The target was the 2'-5' RNA ligase of an Afipia species.

Target sequence: MAVFMRNSPLQLPLAFEHPLADDFVFFALLPPRESCPAIIELAKRCRADLGLRGAVFAPDRFHVSLHGFGPYSGLPGDVVAMARTAAASISAPVFDVVFDRAVSFWTKRPRRPFVLRAGGDVVALSAFHRTLGLALTRSGLSRVNSHFTPHMTLLYDRVLVPEHEIETMRWTVREFVLIHSLQGQTRYIELGRWPLQDC

Starting nanobody, numbered sequentially along the chain: QVQLQESGGGLVQPGGSLRLSCAASGSIFENYTMGWYRQTPGNQRELVATIDQFGYINYADSLKGRFTISRENAENTVYLQMNSLKPEDTAIYYCKYSGVDIDPRIESYWGQGTQVTVSS

The two are predicted to dock like this:
Amino acid sequence: MAVFMRNSPLQLPLAFEHPLADDFVFFALLPPRESCPAIIELAKRCRADLGLRGAVFAPDRFHVSLHGFGPYSGLPGDVVAMARTAAASISAPVFDVVFDRAVSFWTKRPRRPFVLRAGGDVVALSAFHRTLGLALTRSGLSRVNSHFTPHMTLLYDRVLVPEHEIETMRWTVREFVLIHSLQGQTRYIELGRWPLQDC
Amino acid sequence: QVQLQESGGGLVQPGGSLRLSCAASGSIFENYTMGWYRQTPGNQRELVATIDQFGYINYADSLKGRFTISRENAENTVYLQMNSLKPEDTAIYYCKYSGVDIDPRIESYWGQGTQVTVSS
């Protein structure tokens, strides 16, 4: 049981925890909790059928990345504030995410993301990404990246899988979140959450 | 992989100036940040300054005003202009490159370090 650190400076433990780790901040869409069992079962079927060995993500790790900022050394309060201002300004309708393909994305790391994506047009998702990007520009984040490759990672694996059809995974997006990710940690820290509009 | 080439260190008198440079090459990430850290014997590396690919700059509070970070887009090169140097600025200065892949995941690369000595 840890004796609290009254006998030593609290700074030393914090410095050892995060001496050189970088911070990334990004907007994301999270699948609703009721959808996660189906996502996990789909991932398990793909893993078995394709001979993949990577562990399926825990449900709290599933996400569709939107705009991101960084990496930074230390969480920048001004970037977070501008991002929150942009998010609060958005009034946009709910929409569906529809994923009917799976594929591995190539990255420089040997364990590569195996992801869900759409085979066809993602009109509503792309429109929301653009709406958010414009709001971010208006809030002072003029350097947002407009490139968008919508996907949701299920697991990492060394086997590269070519794109193929899957049973359609669909869910309604009713909110979006701002996430803080610290390099080397699996835990995401939520910085904000905003609803979309019914109707 | 990303490779970093640092230069510009050396010996300088108190009150003098030096300009460090760091050029990144290899498999450059679409989203990245470059910066400078320094280390004295017996201590952890500490932030000096960072600049992202769009020009967003972050300085260590104690060094703001004396040190200036800048970049040259065409060569993926960052510079650290160090003015009004003091003996306590003596350290090994390391360039750091941090890239973000599509997932997103952060990957970090370090230069070999360049010695800066501010002699009495």

All structures and effects on binding described here were computed predictions, not measurements.

The first step applied K96H/P104A to CDR3 of the starting design, which served as the template. K96 had a salt bridge to target D22 and a hydrogen bond to the target's L20 backbone, while P104 lay against target F24 and F26. The variant was predicted to be about as able to bind, and the template was kept. H96 rested on target L20 and A104 on target F24. The pose shifted, and new CDR2 contacts may have offset the lost bonds.

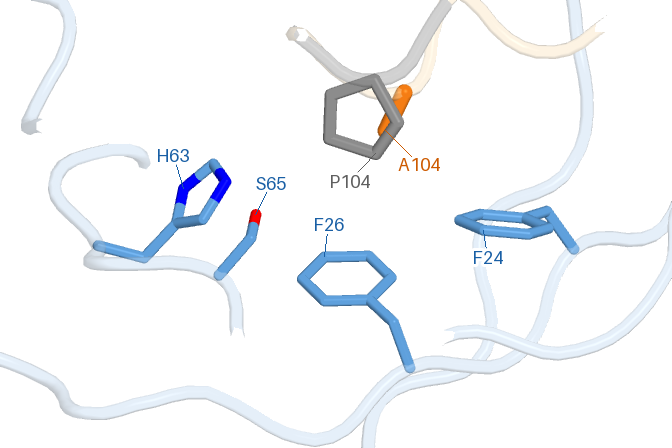
P104A near target F24 and F26, with the old side chain gray, the new one orange and target residues blue. Throughout, dashed lines are the polar contacts of just the one model drawn; the description keeps to bonds found in a majority of the models.

Step 2 introduced T50S/F54K in CDR2. T50 had no stable contact, whereas F54 lay against target R143 and hydrogen-bonded to it through the backbone. The pair severely impaired predicted binding. No reliable pose emerged, though a lysine beside that arginine could plausibly be repelled.

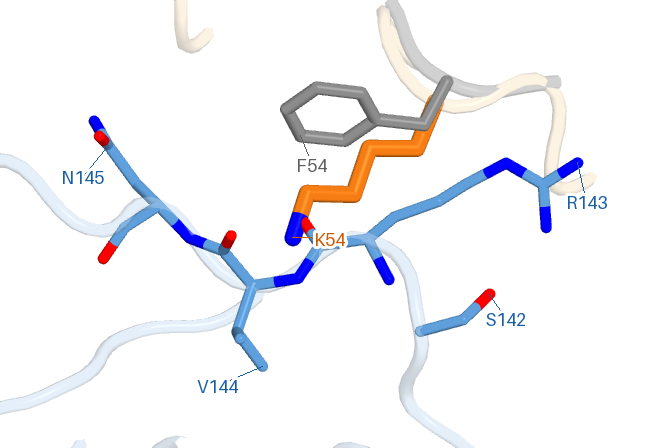
F54K laid onto the template's pose, near target S142, R143 and V144.

In step 3, F29W/I102M altered CDR1 and CDR3. F29 had leaned on target K108, and I102 on target F105 and T149. The computed verdict was unfavorable. W29 only grazed target K108, while M102 kept target F105 and gained a backbone bond to target H151. Binder R105 and I106 lost hydrogen bonds, suggesting that CDR3 sat less well.

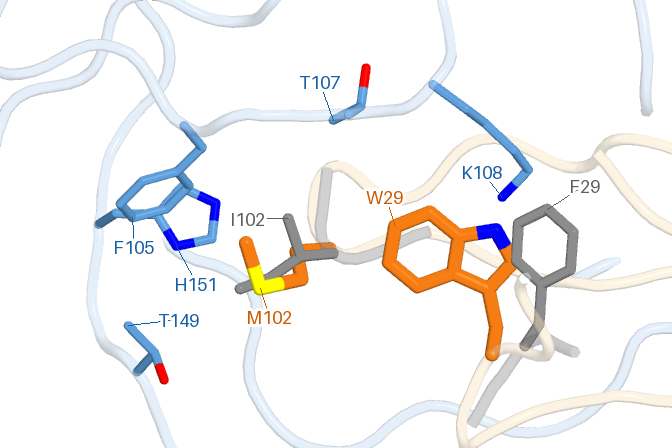
I102M and F29W near target F105, K108, T149 and H151.

Step 4 tested N58D/I106L. In CDR2, N58 had hydrogen-bonded to the backbone of target S73, while in CDR3, I106 nestled among target D22, F24, P71 and Q183. Modelled association was strongly disfavored relative to the template. Without a dependable pose, neither the added charge nor the altered branching could be singled out.

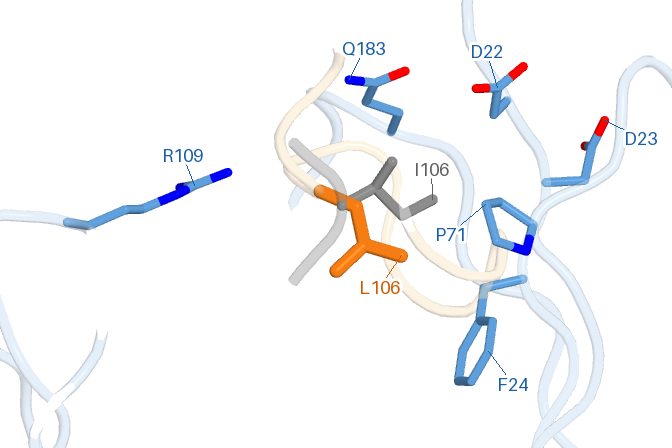
I106L laid onto the template's pose, among target D22, F24, P71 and Q183.

Step 5 made N58Q/R105Q. Besides N58's bond to target S73, this affected CDR3's R105, which bonded to target T107 and R111 but lay near the like-charged target R109. The predicted hold was firmer, and the variant became the template. Q58 lay against target Y72 and bonded to the backbones of target S73 and G74, while Q105 bonded to target R109 and Y156. Longer reach at 58 or reduced repulsion at 105 could have helped.

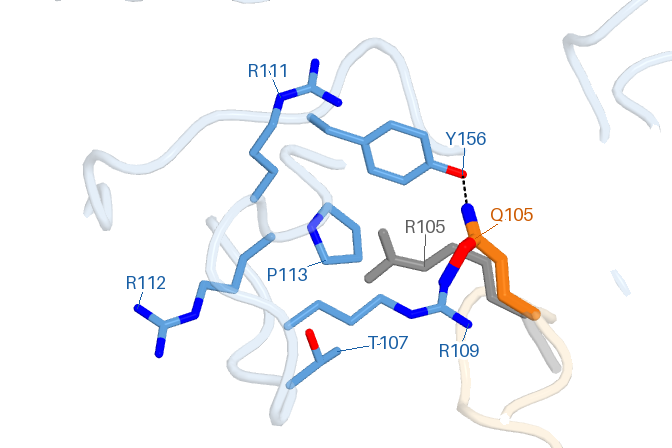
R105Q near target T107, R109 and Y156.

Step 6 brought S98A/E107D into CDR3. S98 had hydrogen-bonded to target D22 and touched target P71, and E107 had a salt bridge to target R109. The variant was expected to bind about as well, so the template stood. A98 retained only the proline contact, while D107 paired with target K108 and R109. Keeping the negative charge probably suited this basic loop.

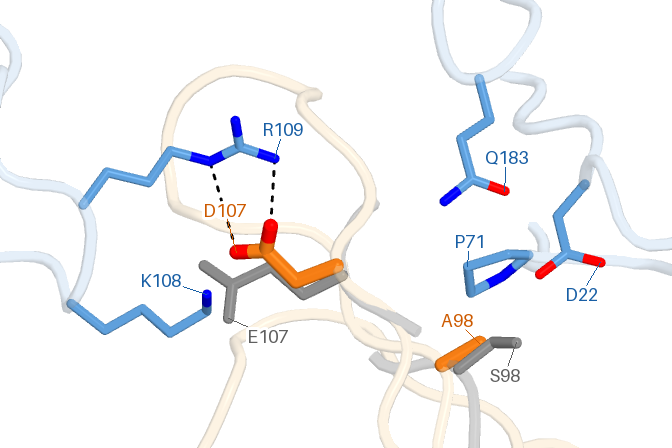
E107D and S98A near target D22, P71, K108 and R109.

Step 7 introduced Y32N/D52T. In CDR1, Y32 had only brushed target G70 and P71, as CDR2's D52 had target Y72. The mutations improved predicted binding and were carried forward. N32 remained marginal, but T52 settled against target Y72, whose ring plausibly preferred a methyl-bearing neighbor to a carboxylate.

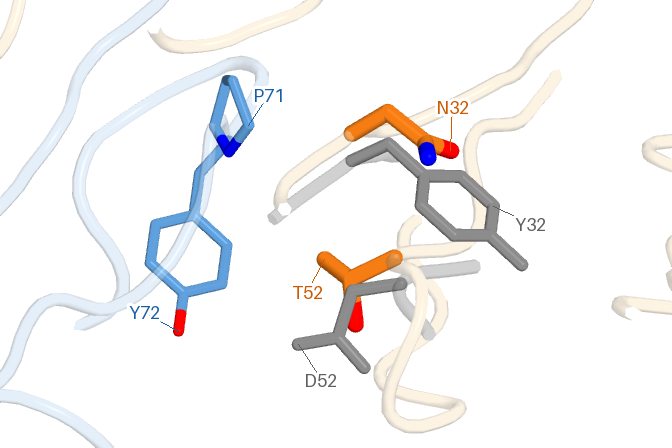
D52T and Y32N beside target P71 and Y72.

Step 8 examined T50F/I106R. T50 had grazed target S73, and I106 had contacted target D22, D23, F24 and Q183. The prediction was highly unfavorable. F50 pressed on target Y72 and S73, and R106 bonded to target S181, but binder Q58 lost its backbone bonds and its contact with target Y72. The phenylalanine may have crowded out Q58, or arginine may have suited the isoleucine's site poorly.

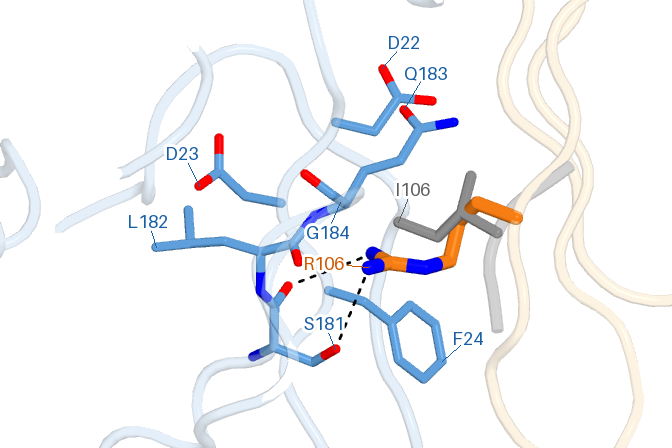
I106R near target F24, S181 and Q183.

Step 9 restored two original residues with N32Y/Q105R. In the template, N32 barely reached target G70 and P71, and Q105 only skimmed target R109 and Y156. Computed association was on par with the template, which was retained. Y32 stayed marginal, and R105 recovered its old bonds along with its like-charged neighbor. This suggested that N58Q and D52T had supplied most of the earlier gains.

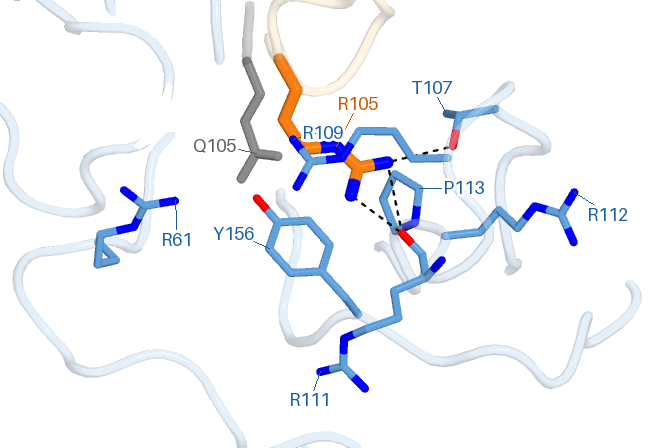
Q105R near target T107, R109, R111 and Y156.

Step 10 combined F54I/S98A/S108T. F54 had rested on target R143 and V144, while in CDR3, S98 bonded to target D22 and S108 to target Q183. The modelled hold was neither firmer nor looser, and nothing was adopted. I54 touched target S142 and V144, A98 lost its bond, and T108 preserved its own. A hydrophobe at 54 and a hydroxyl at 108 apparently sufficed.

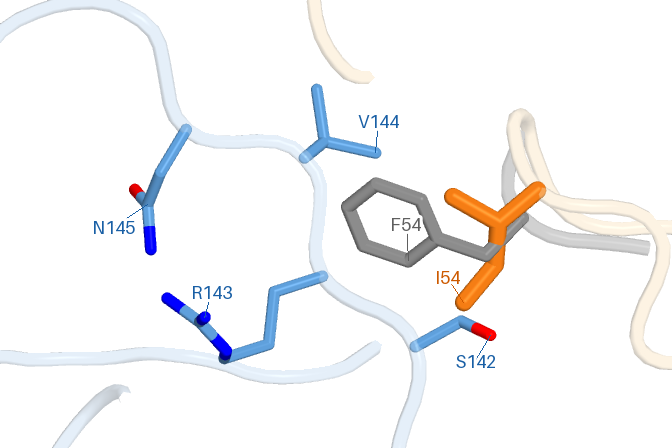
F54I beside target S142, R143 and V144.

Step 11 tried N31L/F54I/P104G. In CDR1, N31 had only skirted target F24, G68 and G70. F54 lay on target R143 and V144, and P104 on target F24 and F26. The variant was predicted to bind better and became the template. L31 met target F24 and I54 met target L141 and R143, while G104 made little contact. Leucine may have covered the aromatic ring as glycine let CDR3 adjust, although no mutation was isolated.

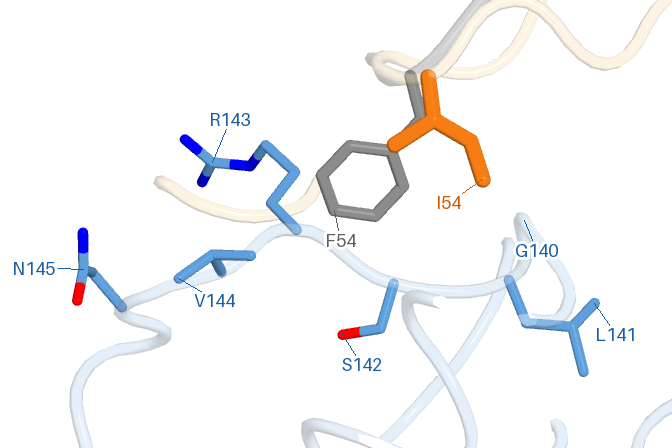
F54I beside target L141 and R143.

Step 12 made E30N/L31I/V100F. CDR1's E30 had bonded to the backbone of target H147, L31 lay on target F24, and CDR3's V100 touched target F24 and P71. Together the mutations impaired predicted binding. N30 had no lasting contact, I31 left target F24, and both F100 and binder I106 lost target P71. The hydrophobic patch seemed sensitive to side-chain shape, though the lost bond may also have mattered.

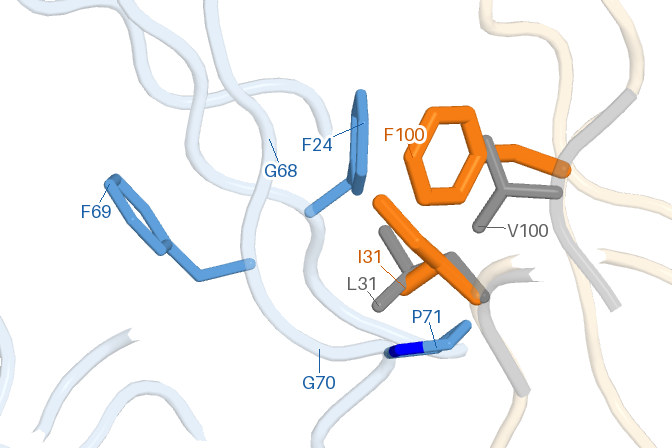
V100F and L31I near target F24, G68, G70 and P71.

Step 13 tested S98D/I102V. S98 had bonded to target D22, and I102 had rested on target F105 and T149. The computed effect was unfavorable. The pose shifted, with D98 close to the like-charged target D22 and V102 moving to target S65 and P113. Repulsion between carboxylates was a likely cost, perhaps compounded by valine's shorter reach.

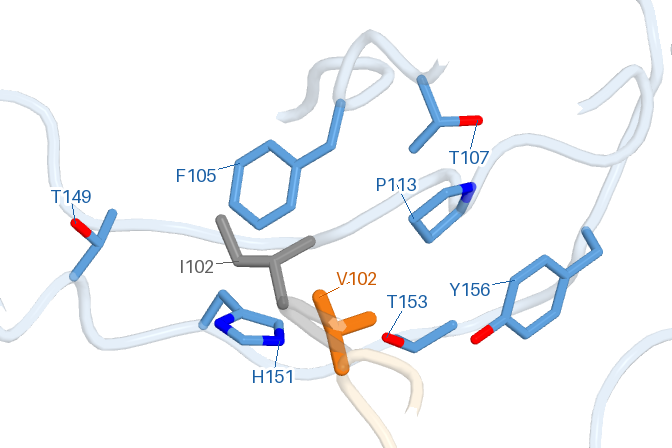
I102V near target F105, P113 and T149.

Step 14 applied S98A/E107D to the current template, where S98 still bonded to target D22 and E107 paired with target R109. Predicted association matched that of the template, which stayed. A98 touched target P71, and D107 kept the salt bridge, again suggesting that either acid could serve.

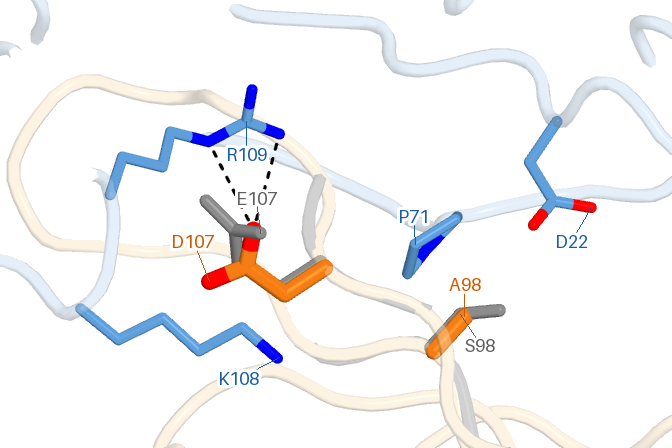
E107D and S98A near target D22, P71, K108 and R109.

Step 15 introduced D101V/D103W in CDR3. D101 had scarcely touched target T107, but D103 lay against target P113 and hydrogen-bonded to target H151, T153 and Y156. The modelled hold was looser. V101 found no stable partner, and in a shifted pose W103 lay on target F24, F26 and S65 through G68. That broad contact apparently did not repay the lost polar network and binder I102's lost contacts.

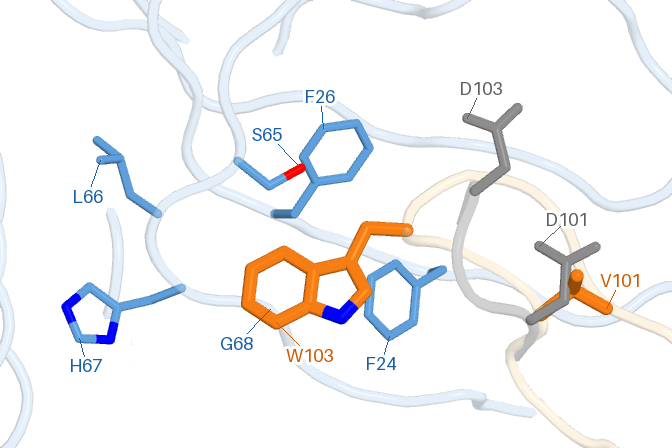
D103W and D101V, with the old binder laid onto the new pose, near target F24, F26 and H67.

Step 16 made S98M/D103G, replacing the serine bonded to target D22 and the aspartate bonded to target H151, T153 and Y156. The variant was predicted to be less able to bind. M98 lay against target D22, P71 and Y72, while G103 made only glancing contacts. As with tryptophan, losing the carboxylate's bonds was a plausible cause, though methionine's bulk could have contributed.

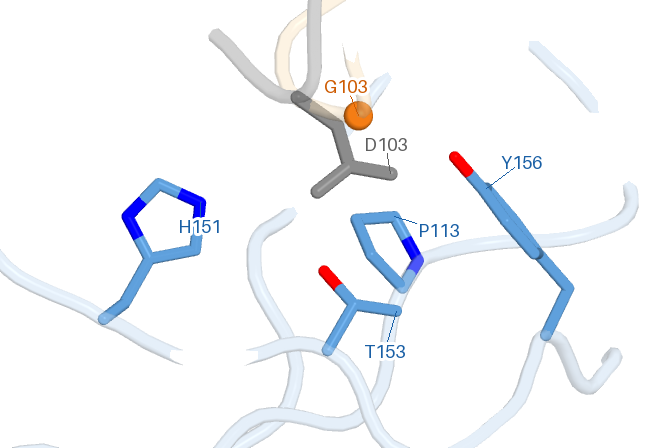
D103G near target P113, H151, T153 and Y156.

Step 17 tested S98A/S108T, at the serines bonded to target D22 and Q183, respectively. The pair had no clear effect on predicted binding and was not adopted. A98 kept target P71 and T108 kept its hydrogen bond, so the hydroxyl at 98 appeared dispensable.

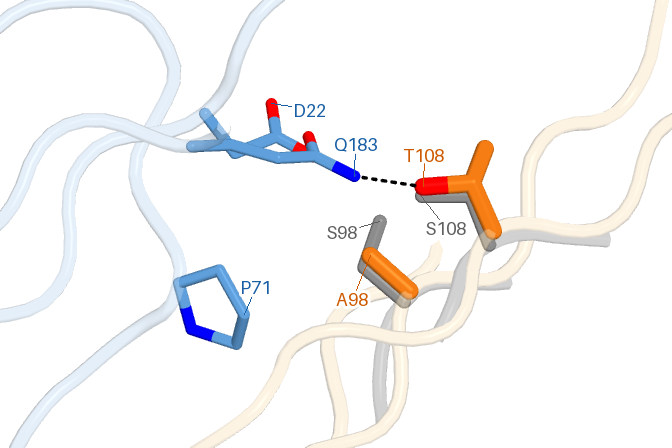
S98A and S108T near target D22, P71 and Q183.

The best design came from step 11. It carried N31L/Y32N/D52T/F54I/N58Q/P104G/R105Q and was predicted to bind far better than the starting nanobody.

Final sequence: QVQLQESGGGLVQPGGSLRLSCAASGSIFELNTMGWYRQTPGNQRELVATITQIGYIQYADSLKGRFTISRENAENTVYLQMNSLKPEDTAIYYCKYSGVDIDGQIESYWGQGTQVTVSS

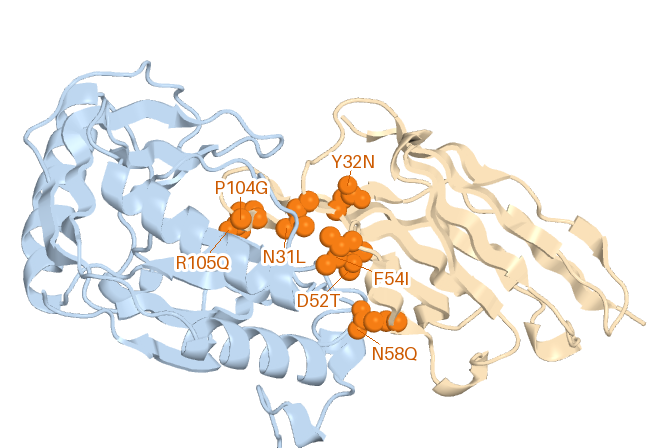
The final complex, with the target pale blue, the binder pale orange and side chains that differ from the start as orange spheres.

Overall, the predictions favored aliphatic side chains, binder L31, V100 and I106, over the target's F24/P71 patch, with binder I102 against target F105. In CDR2 they favored T52 against target Y72, a hydrophobe at 54, and Q58 reaching the backbone of target S73 and G74. The main polar anchor appeared to be binder D103, bonded to target H151, T153 and Y156. An acid at 107 suited target R109, a hydroxyl at 108 suited target Q183, and position 98 accepted serine or alanine. Binder Y56 on target Y72 and D78, and the framework contacts with target L20, persisted but were never tested by mutation.

The predictions disfavored variants that removed D103, placed an acid at 98 or lysine at 54, enlarged V100, or replaced T50, I102 or I106. Because those mutations always came with others, each warning remained an inference.